Antibody substitutions against a Bacillales cysteine synthase

A lysine on a strand of the target, cysteine synthase from Bacillales, lay in the middle of the site covered by an antibody Fv, close to both acidic and basic antibody side chains. All structures and binding effects described here were predicted, and none was measured.

Target sequence: MLSKWLTSLEENGVKVETVIEKTELVEGDILNGSVYVTSLTEDEEDKIDYISLLVLCEELDGEFSIIGKHSFQLVGGIRSKDGEIIPFEIIPDERWVCGKDEQLIFQTTVVFLDGVEIEEKGVITYSAME

Starting antibody: VH: EVQLVQSGAEVKKPGASVKVSCKASGYTFTGYYMHWVRQAPGQGLEWIGGIDPKFGYTVYRRKFQGRVTMTADTSTSTVYMELSSLRSEDTAVYYCARDLGQSALDVWGQGTLVTVSS VL: DVQVTQSPSSLSASVGDRVTITCRSSQSGGKGIKNDLLSWYLHKPGKAPQLLIYETSNRASGVPDRFSGSGSGTDFTLTISSLQPEDFATYYCMQDIDGVKTFGQGTKVEIK

The two are predicted to dock like this:
């Protein structure tokens, strides 16, 4: 099945891409996806400290509530020049049904060993069964 | 009933390694991160790291990176923390704790005393 | 690295007193975050820590109403409205930034 959603972050000679199976989820679905980490250089030096995946609810006033989180480190750094593929599952709960005028957001954050953080957001939806 | 039961006290010499186990029961083991927190004598709580028991992904406090390894055995619902190159400063009570989600460490093991002495 | 500092480091109080403990972090959880991942724990010698508050202000199951949490960004507060004999303990805040957790140094609450 073709992947439905992609973010792409590039910094410090690495590229981090997040792909999810589908952007429109319903009660009972699991948010399935993978993070692809590719080194853009032959440098074997560890650059990424960790990657954090957040599920947020964006509220009417433009503020966010964190409703889901999944974080991981690349143990030993990027071990293959072909890159790393890191599958993930995030199990939704009732908090994923945001308010009437709110948006459900998926965010990828990459935190580097030098303290630099970069992030990218995308909109997803989650509907409760009636 | 949700429970975390840890292995018994250890006495080690500097330079050795220690492996502490934490057996979970009463909940879906693979659904929640497990964390390790320690307290040295007269000191505060210190987070060491955590593990996703389903995929084996870890996040370690930078100070422990390179000396700590966390693993999970889903067949026995047990997490392990191994700390190598032990120093006297590593003398502490080590706790495992379940993250209910949103960084809520709601269930803790009883603690394991690790003593590092020459 | 994130640094989390509690104030005061210790205090003496009597049963019935209102106690306020602050937790200050060198890093916020992010602009516009309403439910900062800041939790509070109670710890007595010889026992495992006990969760009191999570997501800044949510009381954990079974925790009495006298405990409340507040704050946002880098500044957070635990309040005990009327101190009870069982509340003499050391209290810790813990902040989670992107899955990395940092405890404050602790605040010891002692009998006056």
């Amino acid at each position: 099945m073709l992947s439905k959603w992609l973010t792409s972050l590039e910094e410090n000679g690495v590229k981090v891409e997040t792909v999810i199976e589908k952007t429109e989820l319903v009660e009972g679905d699991i948010l399935n996806g993978s993070v692809y980490v590719t080194s853009l250089t032959e440098d074997e030096e560890d650059k990424i400290d960790y990657i954090s995946l957040l599920v947020l609810c964006e509220e009417l006033d433009g503020e966010f509530s964190i409703i889901g989180k999944h974080s991981f480190q690349l143990v030993g750094g990027i071990r293959s020049k072909d890159g790393e593929i890191i599958p993930f599952e995030i199990i939704p709960d009732e908090r994923w049904v945001c308010g009437k005028d709110e948006q459900l957001i998926f965010q990828t954050t990459v935190v580097f060993l030098d303290g630099v953080e970069i992030e990218e957001k995308g909109v997803i939806t989650y509907s409760a069964m009636e | 009933e949700v429970q975390l039961v840890q292995s018994g006290a250890e006495v080690k010499k500097p330079g050795a390694s220690v492996k502490v186990s934490c057996k979970a029961s009463g909940y879906t083991f693979t659904g929640y991160y497990m964390h390790w927190v320690r307290q040295a004598p007269g000191q505060g709580l210190e987070w060491i790291g955590g593990i996703d028991p389903k995929f084996g992904y870890t996040v370690y406090r930078r100070k422990f990176q390179g000396r700590v390894t966390m693993t999970a055995d889903t067949s026995t619902s047990t997490v392990y923390m191994e700390l190598s190159s032990l120093r006297s400063e590593d003398t502490a009570v080590y706790y495992c704790a379940r993250d209910l989600g949103q960084s809520a460490l709601d269930v803790w093991g009883q603690g394991t005393l690790v003593t590092v002495s020459s | 690295d994130v640094q989390v500092t509690q104030s005061p480091s210790s205090l003496s109080a009597s049963v019935g007193d209102r106690v306020t403990i602050t937790c200050r972090s060198s890093q916020s959880g992010g602009k516009g975050i309403k439910n900062d991942l800041l939790s509070w724990y109670l710890h007595k010698p010889g026992k495992a820590p006990q969760l009191l508050i999570y997501e800044t202000s949510n009381r954990a199951s079974g925790v009495p109403d006298r405990f409340s949490g507040s704050g946002s960004g880098t500044d957070f507060t635990l309040t005990i409205s009327s101190l009870q004999p069982e509340d003499f303990a050391t209290y810790y805040c813990m902040q989670d930034i992107d899955g990395v957790k940092t405890f404050g140094q602790g605040t010891k609450v002692e009998i006056k």

Residues were numbered sequentially along each chain, without an antibody numbering scheme. The lysine, target Lys69, formed a salt bridge with light-chain Asp96. On one side of it, CDR-L1 followed target Phe64 to Ile66; on the other, CDR-H2 covered target Phe72, Gln73 and Ile86 to Glu89. Each mutant was compared with the parent sequence, meaning the best design up to that point.

Light-chain N35M, in CDR-L1, was predicted to destabilize the complex greatly. The asparagine had rested against target Ser65 and Ile66 and hydrogen-bonded to the Ile66 backbone. With methionine, the antibody could not be placed reliably, so there were no new contacts to explain the loss. The longer side chain may have been hard to accommodate.

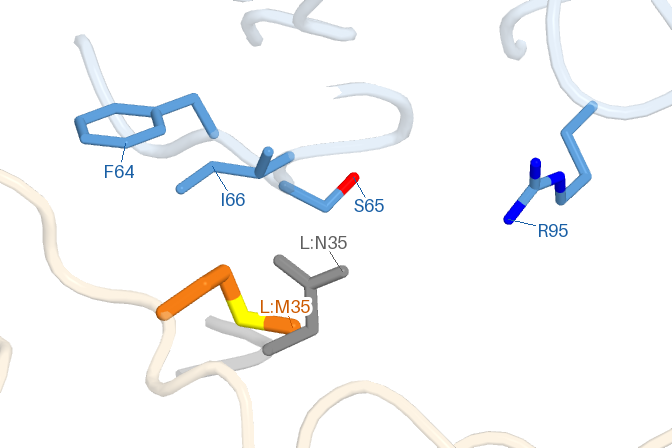
Light-chain N35M is shown near target Phe64, Ser65, Ile66 and Arg95, with the old side chain gray, the new one orange and target residues blue. The close-ups each come from a single predicted structure, whose polar contacts are dashed; the text counts only contacts that most of the models share.

Light-chain L37N, in the same loop, was predicted to impair binding. Leucine had touched target Ile66 and Lys69, whereas asparagine reached only Ile66. Light-chain Asp96 gained a backbone hydrogen bond to the lysine, but heavy-chain Gln102 lost its bond to the target Ile66 backbone. A polar amide was probably a poorer partner than leucine for these carbon-rich side chains.

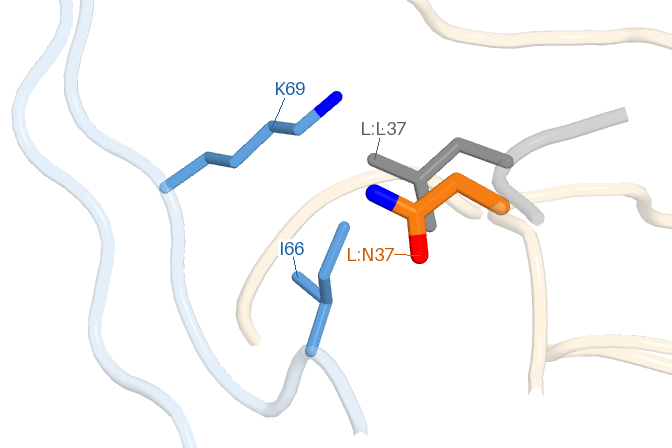
Light-chain L37N is shown with target Ile66 and Lys69.

With light-chain D98L, in CDR-L3, the modelled interaction got stronger. Aspartate had lain against target Tyr50 and Ser52, with its negative charge near that of target Glu117. Leucine kept this packing and the backbone hydrogen bond to target Ser71, and also reached target Leu54 and Thr109. Broader nonpolar contact and relief of repulsion probably outweighed the loss of heavy-chain Val59's contacts with target Ser71 and Phe72. The mutant became the parent sequence.

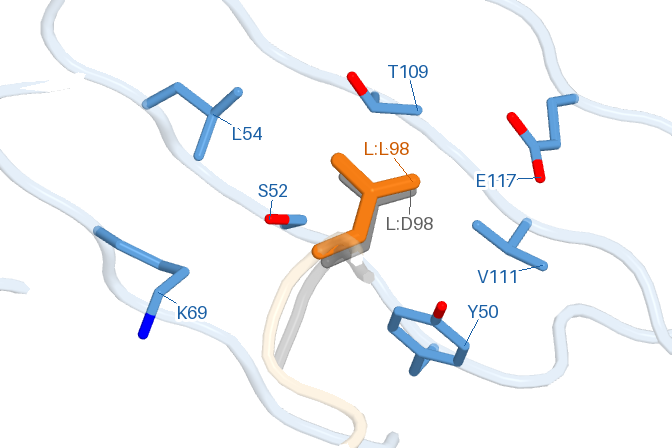
Light-chain D98L is shown with target Tyr50, Ser52, Leu54, Thr109 and Glu117.

The adjacent light-chain mutant G99E was predicted to bind more weakly. Glycine had only grazed target Lys69 and Ser71, while glutamate contacted both and formed a salt bridge with the lysine. The heavy chain gained contacts too, although its Arg62 lost a hydrogen bond to the target Leu113 backbone. Meanwhile, light-chain Leu98 lost its contact with target Leu54 and its backbone bond to Ser71. Making room for a side chain seemed to disturb the loop more than the salt bridge could repay, and glycine stayed.

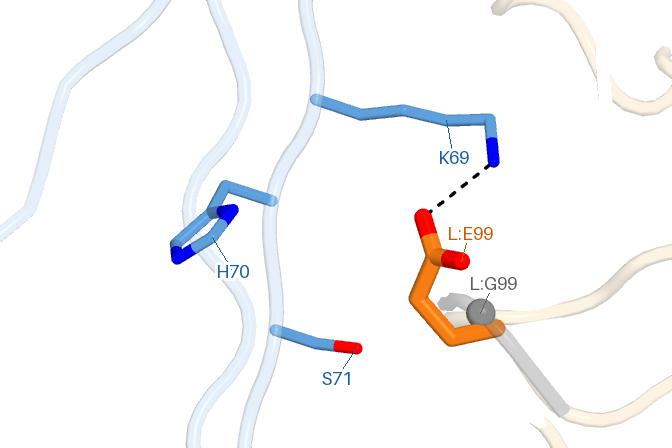
Light-chain G99E is shown with target Lys69, His70 and Ser71.

Light-chain L98S was predicted to destabilize the complex. Serine retained the contact with target Tyr50 and the backbone bond to Ser71 but gave up target Ser52, Leu54 and Thr109. Since serine and leucine are both uncharged, the comparison suggested that leucine's nonpolar bulk contributed something beyond the removal of aspartate's charge.

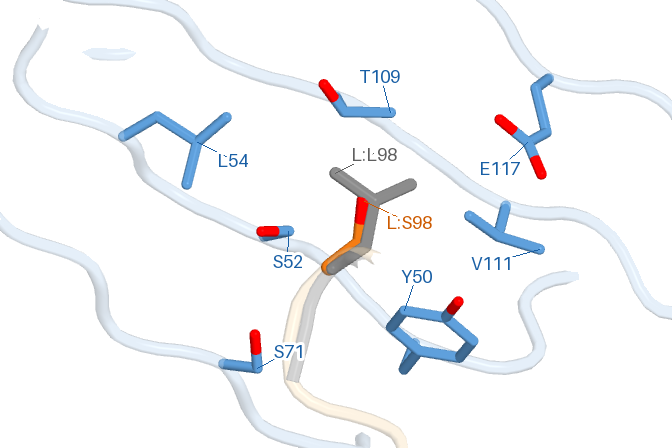
Light-chain L98S is shown with target Tyr50, Ser52, Leu54, Ser71 and Thr109.

Light-chain N35I left predicted binding about the same. Isoleucine merely brushed target Phe64 and Ser65, abandoning asparagine's packing and its hydrogen bond to the target Ile66 backbone. Those contacts therefore appeared dispensable, and the earlier large loss more likely reflected something particular to methionine. The parent sequence kept asparagine.

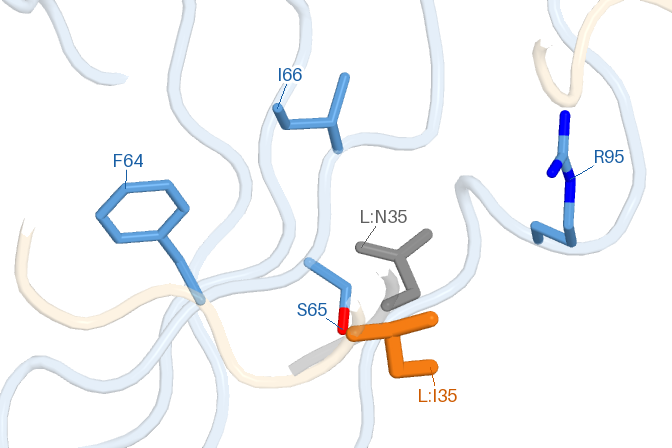
Light-chain N35I is shown with target Phe64, Ser65, Ile66 and Arg95.

The modelled interaction was essentially unchanged by light-chain I33R, in CDR-L1. Arginine preserved isoleucine's contact with target Ile66 and added Phe64, and light-chain Lys34 gained a salt bridge to target Glu102. However, light-chain Leu37 came away from target Ile66 and Lys69. The gains and losses may have cancelled, and the substitution was not retained.

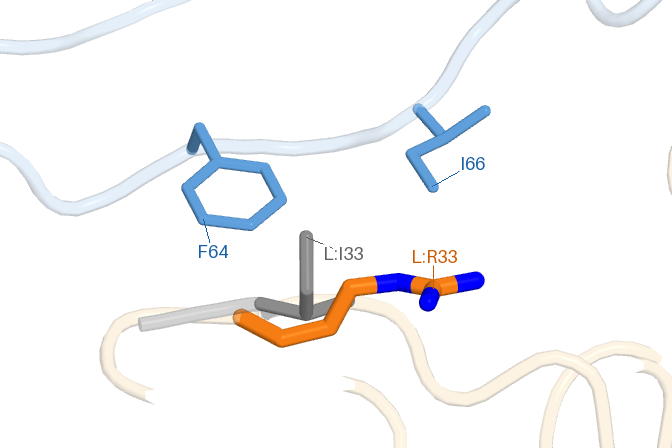
Light-chain I33R is shown with target Phe64 and Ile66.

Heavy-chain D99E, in CDR-H3, was predicted to improve binding. Aspartate had scarcely reached target Lys69, but glutamate, longer by one methylene group, formed a salt bridge with it. The backbone of heavy-chain Gln102 also gained a hydrogen bond to that lysine, and heavy-chain Val59 returned to target Ser71 and Phe72. With the charge unaltered, extra reach was the likely explanation. This substitution joined light-chain D98L in the parent sequence.

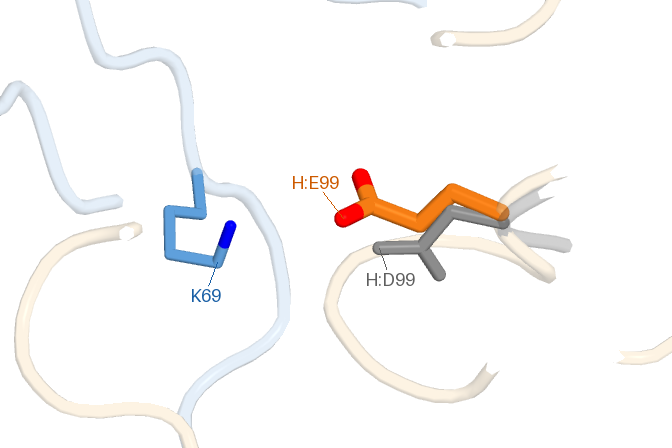
Heavy-chain D99E is shown with target Lys69.

Light-chain K31E made no appreciable difference to predicted binding. Lysine and glutamate alike made only glancing contact with target Phe64, so this CDR-L1 position was probably too peripheral for a charge reversal to matter. Lysine remained.

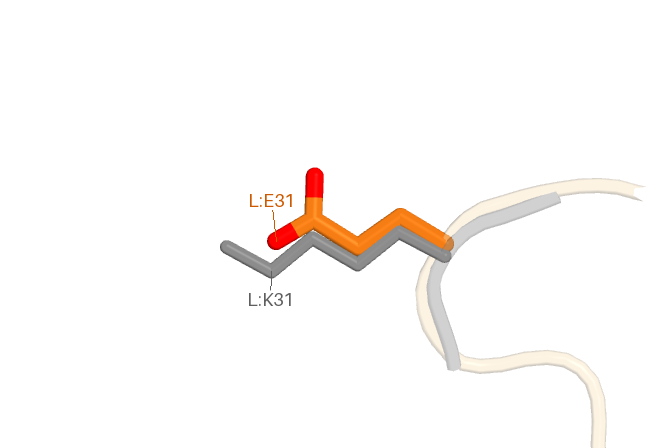
Light-chain K31E is shown with no target residue near enough to draw.

The light-chain K34V mutant was predicted to bind about as tightly as the parent sequence. In the parent, this CDR-L1 lysine lay against target Glu59 and Glu63 and formed a salt bridge with Asp61. Valine kept only the Glu63 contact and the hydrogen bond between its own backbone and that of target Phe64. The salt bridge apparently added little, as often happens when charges can interact with water instead. Valine was not carried forward.

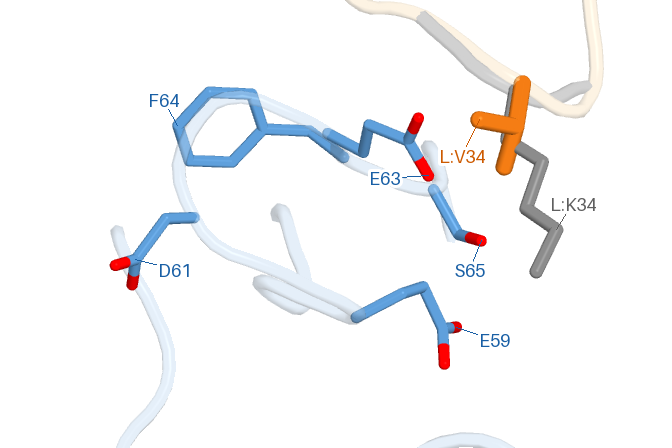
Light-chain K34V is shown with target Glu59, Asp61, Glu63 and Phe64.

Heavy-chain Y33H, in CDR-H1, left the predicted stability of the complex much as it was. Like tyrosine, histidine packed against target His70 and hydrogen-bonded to it, but the smaller ring lacked tyrosine's bond to the target Ser71 backbone. That bond seemed to be worth little, though the parent sequence kept tyrosine.

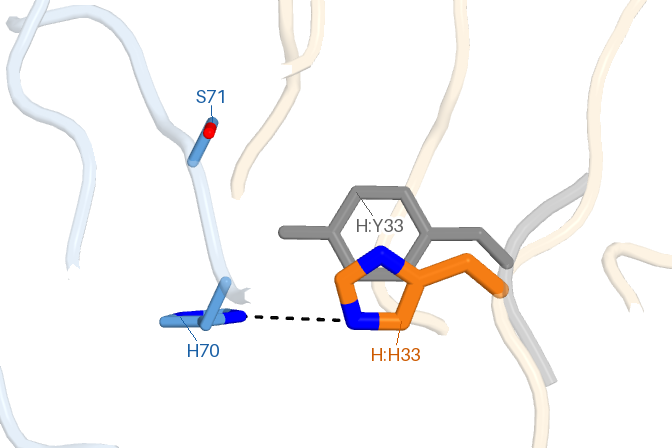
Heavy-chain Y33H is shown with target His70 and Ser71.

With heavy-chain V59R, in CDR-H2, the modelled interaction got much weaker. Valine had fitted against target Ser71 and Phe72. Arginine contacted target Tyr50, Phe72 and Gln73 and hydrogen-bonded to Ser71, while light-chain Leu98 lost touch with target Thr109. These contacts alone did not explain so large a penalty. One possibility was that a bulky, charged group had been confined in the interface without an acidic partner.

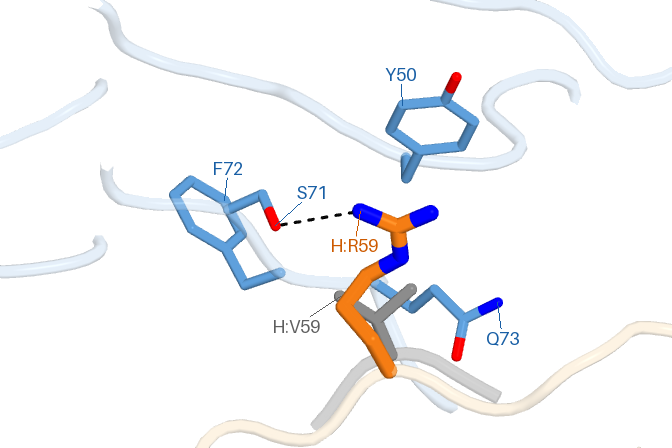
Heavy-chain V59R is shown with target Tyr50, Ser71, Phe72 and Gln73.

Heavy-chain Y33A was predicted to have little effect on binding. Alanine lost tyrosine's interactions with target His70 and Ser71 and made no lasting contact of its own. Elsewhere, heavy-chain Tyr57 gained a hydrogen bond to the target Pro87 backbone, and light-chain Lys34 lost its salt bridge to target Asp61. Even the aromatic ring thus appeared optional, but alanine offered no advantage and was set aside.

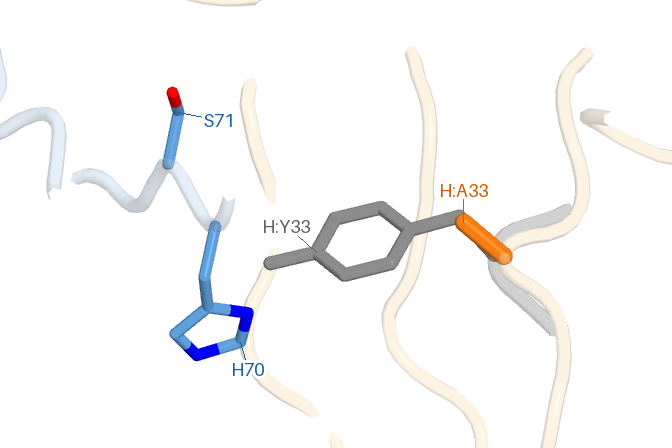
Heavy-chain Y33A is shown with target His70 and Ser71.

Under heavy-chain Y33Q, the modelled interaction held roughly steady. Glutamine only skimmed target Lys69 and His70, while heavy-chain Asp52 picked up a hydrogen bond to His70, perhaps standing in for tyrosine's. The light-chain Lys34 bridge to target Asp61 again disappeared. The position seemed tolerant of quite different side chains, and the parent sequence was left alone.

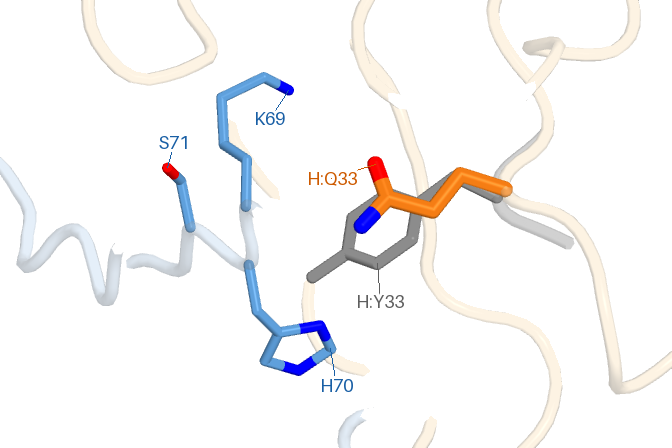
Heavy-chain Y33Q is shown with target Lys69, His70 and Ser71.

Heavy-chain Q102L, in CDR-H3, was predicted to stabilize the complex. Glutamine had packed against target Ile66, Ile67 and Lys69 and hydrogen-bonded to target Arg95 and the Ile66 backbone. Leucine surrendered those side-chain bonds, kept the backbone bond to Lys69 and extended the packing to target Gly68. Heavy-chain Glu99 lost its salt bridge to the lysine, and heavy-chain Asp52 its contact with target His70. The net gain suggested that this largely nonpolar stretch suited leucine, which is less costly to remove from water than an amide. The substitution was kept.

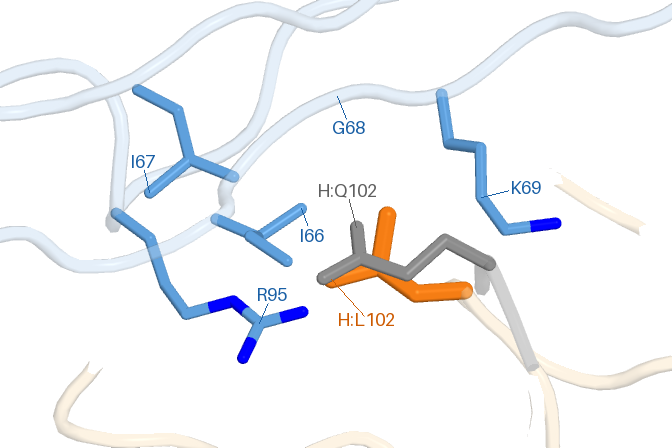
Heavy-chain Q102L is shown with target Ile66, Ile67, Gly68, Lys69 and Arg95.

The best design overall combined light-chain D98L with heavy-chain D99E/Q102L. It was predicted to bind much more tightly than the starting antibody, and its interface was modelled with confidence.

Final antibody: VH: EVQLVQSGAEVKKPGASVKVSCKASGYTFTGYYMHWVRQAPGQGLEWIGGIDPKFGYTVYRRKFQGRVTMTADTSTSTVYMELSSLRSEDTAVYYCARELGLSALDVWGQGTLVTVSS VL: DVQVTQSPSSLSASVGDRVTITCRSSQSGGKGIKNDLLSWYLHKPGKAPQLLIYETSNRASGVPDRFSGSGSGTDFTLTISSLQPEDFATYYCMQDILGVKTFGQGTKVEIK

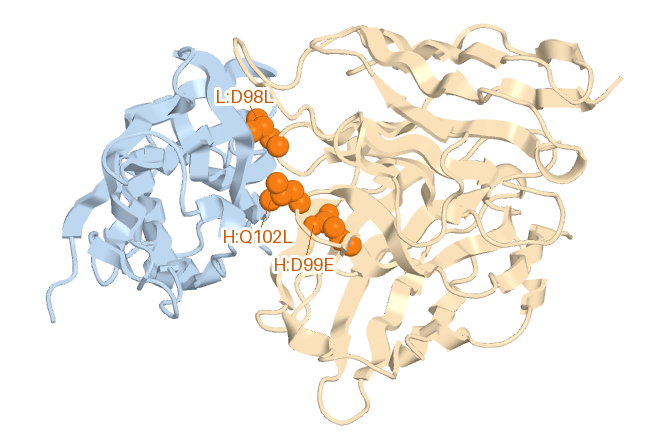
The whole final complex is shown with the target pale blue, the antibody pale orange and side chains that differ from the start as orange spheres.

Taken together, the predictions favored nonpolar side chains against this target's strands: leucine at light-chain 98 for target Tyr50, Leu54 and Thr109, at heavy-chain 102 for target Ile66 to Lys69, and at light-chain 37 for target Ile66 and Lys69. They also favored compact valine over arginine at heavy-chain 59, and glycine over glutamate at light-chain 99. Glutamate was preferred to aspartate at heavy-chain 99, although its salt bridge did not survive in the final model, where light-chain Asp96 still paired with target Lys69.

Around these positions, heavy-chain Phe55 and Tyr57 supplied aromatic packing near target Pro87, and backbone hydrogen bonds joined the antibody to target Phe64 and Gln73, though no mutant tested the worth of these contacts. Heavy-chain 33 and light-chain 31, 33 and 34 tolerated the substitutions tried. Beyond the charged replacements at heavy-chain 59 and light-chain 99, the predictions argued against methionine at light-chain 35, asparagine at light-chain 37, and an acidic or small polar residue at light-chain 98.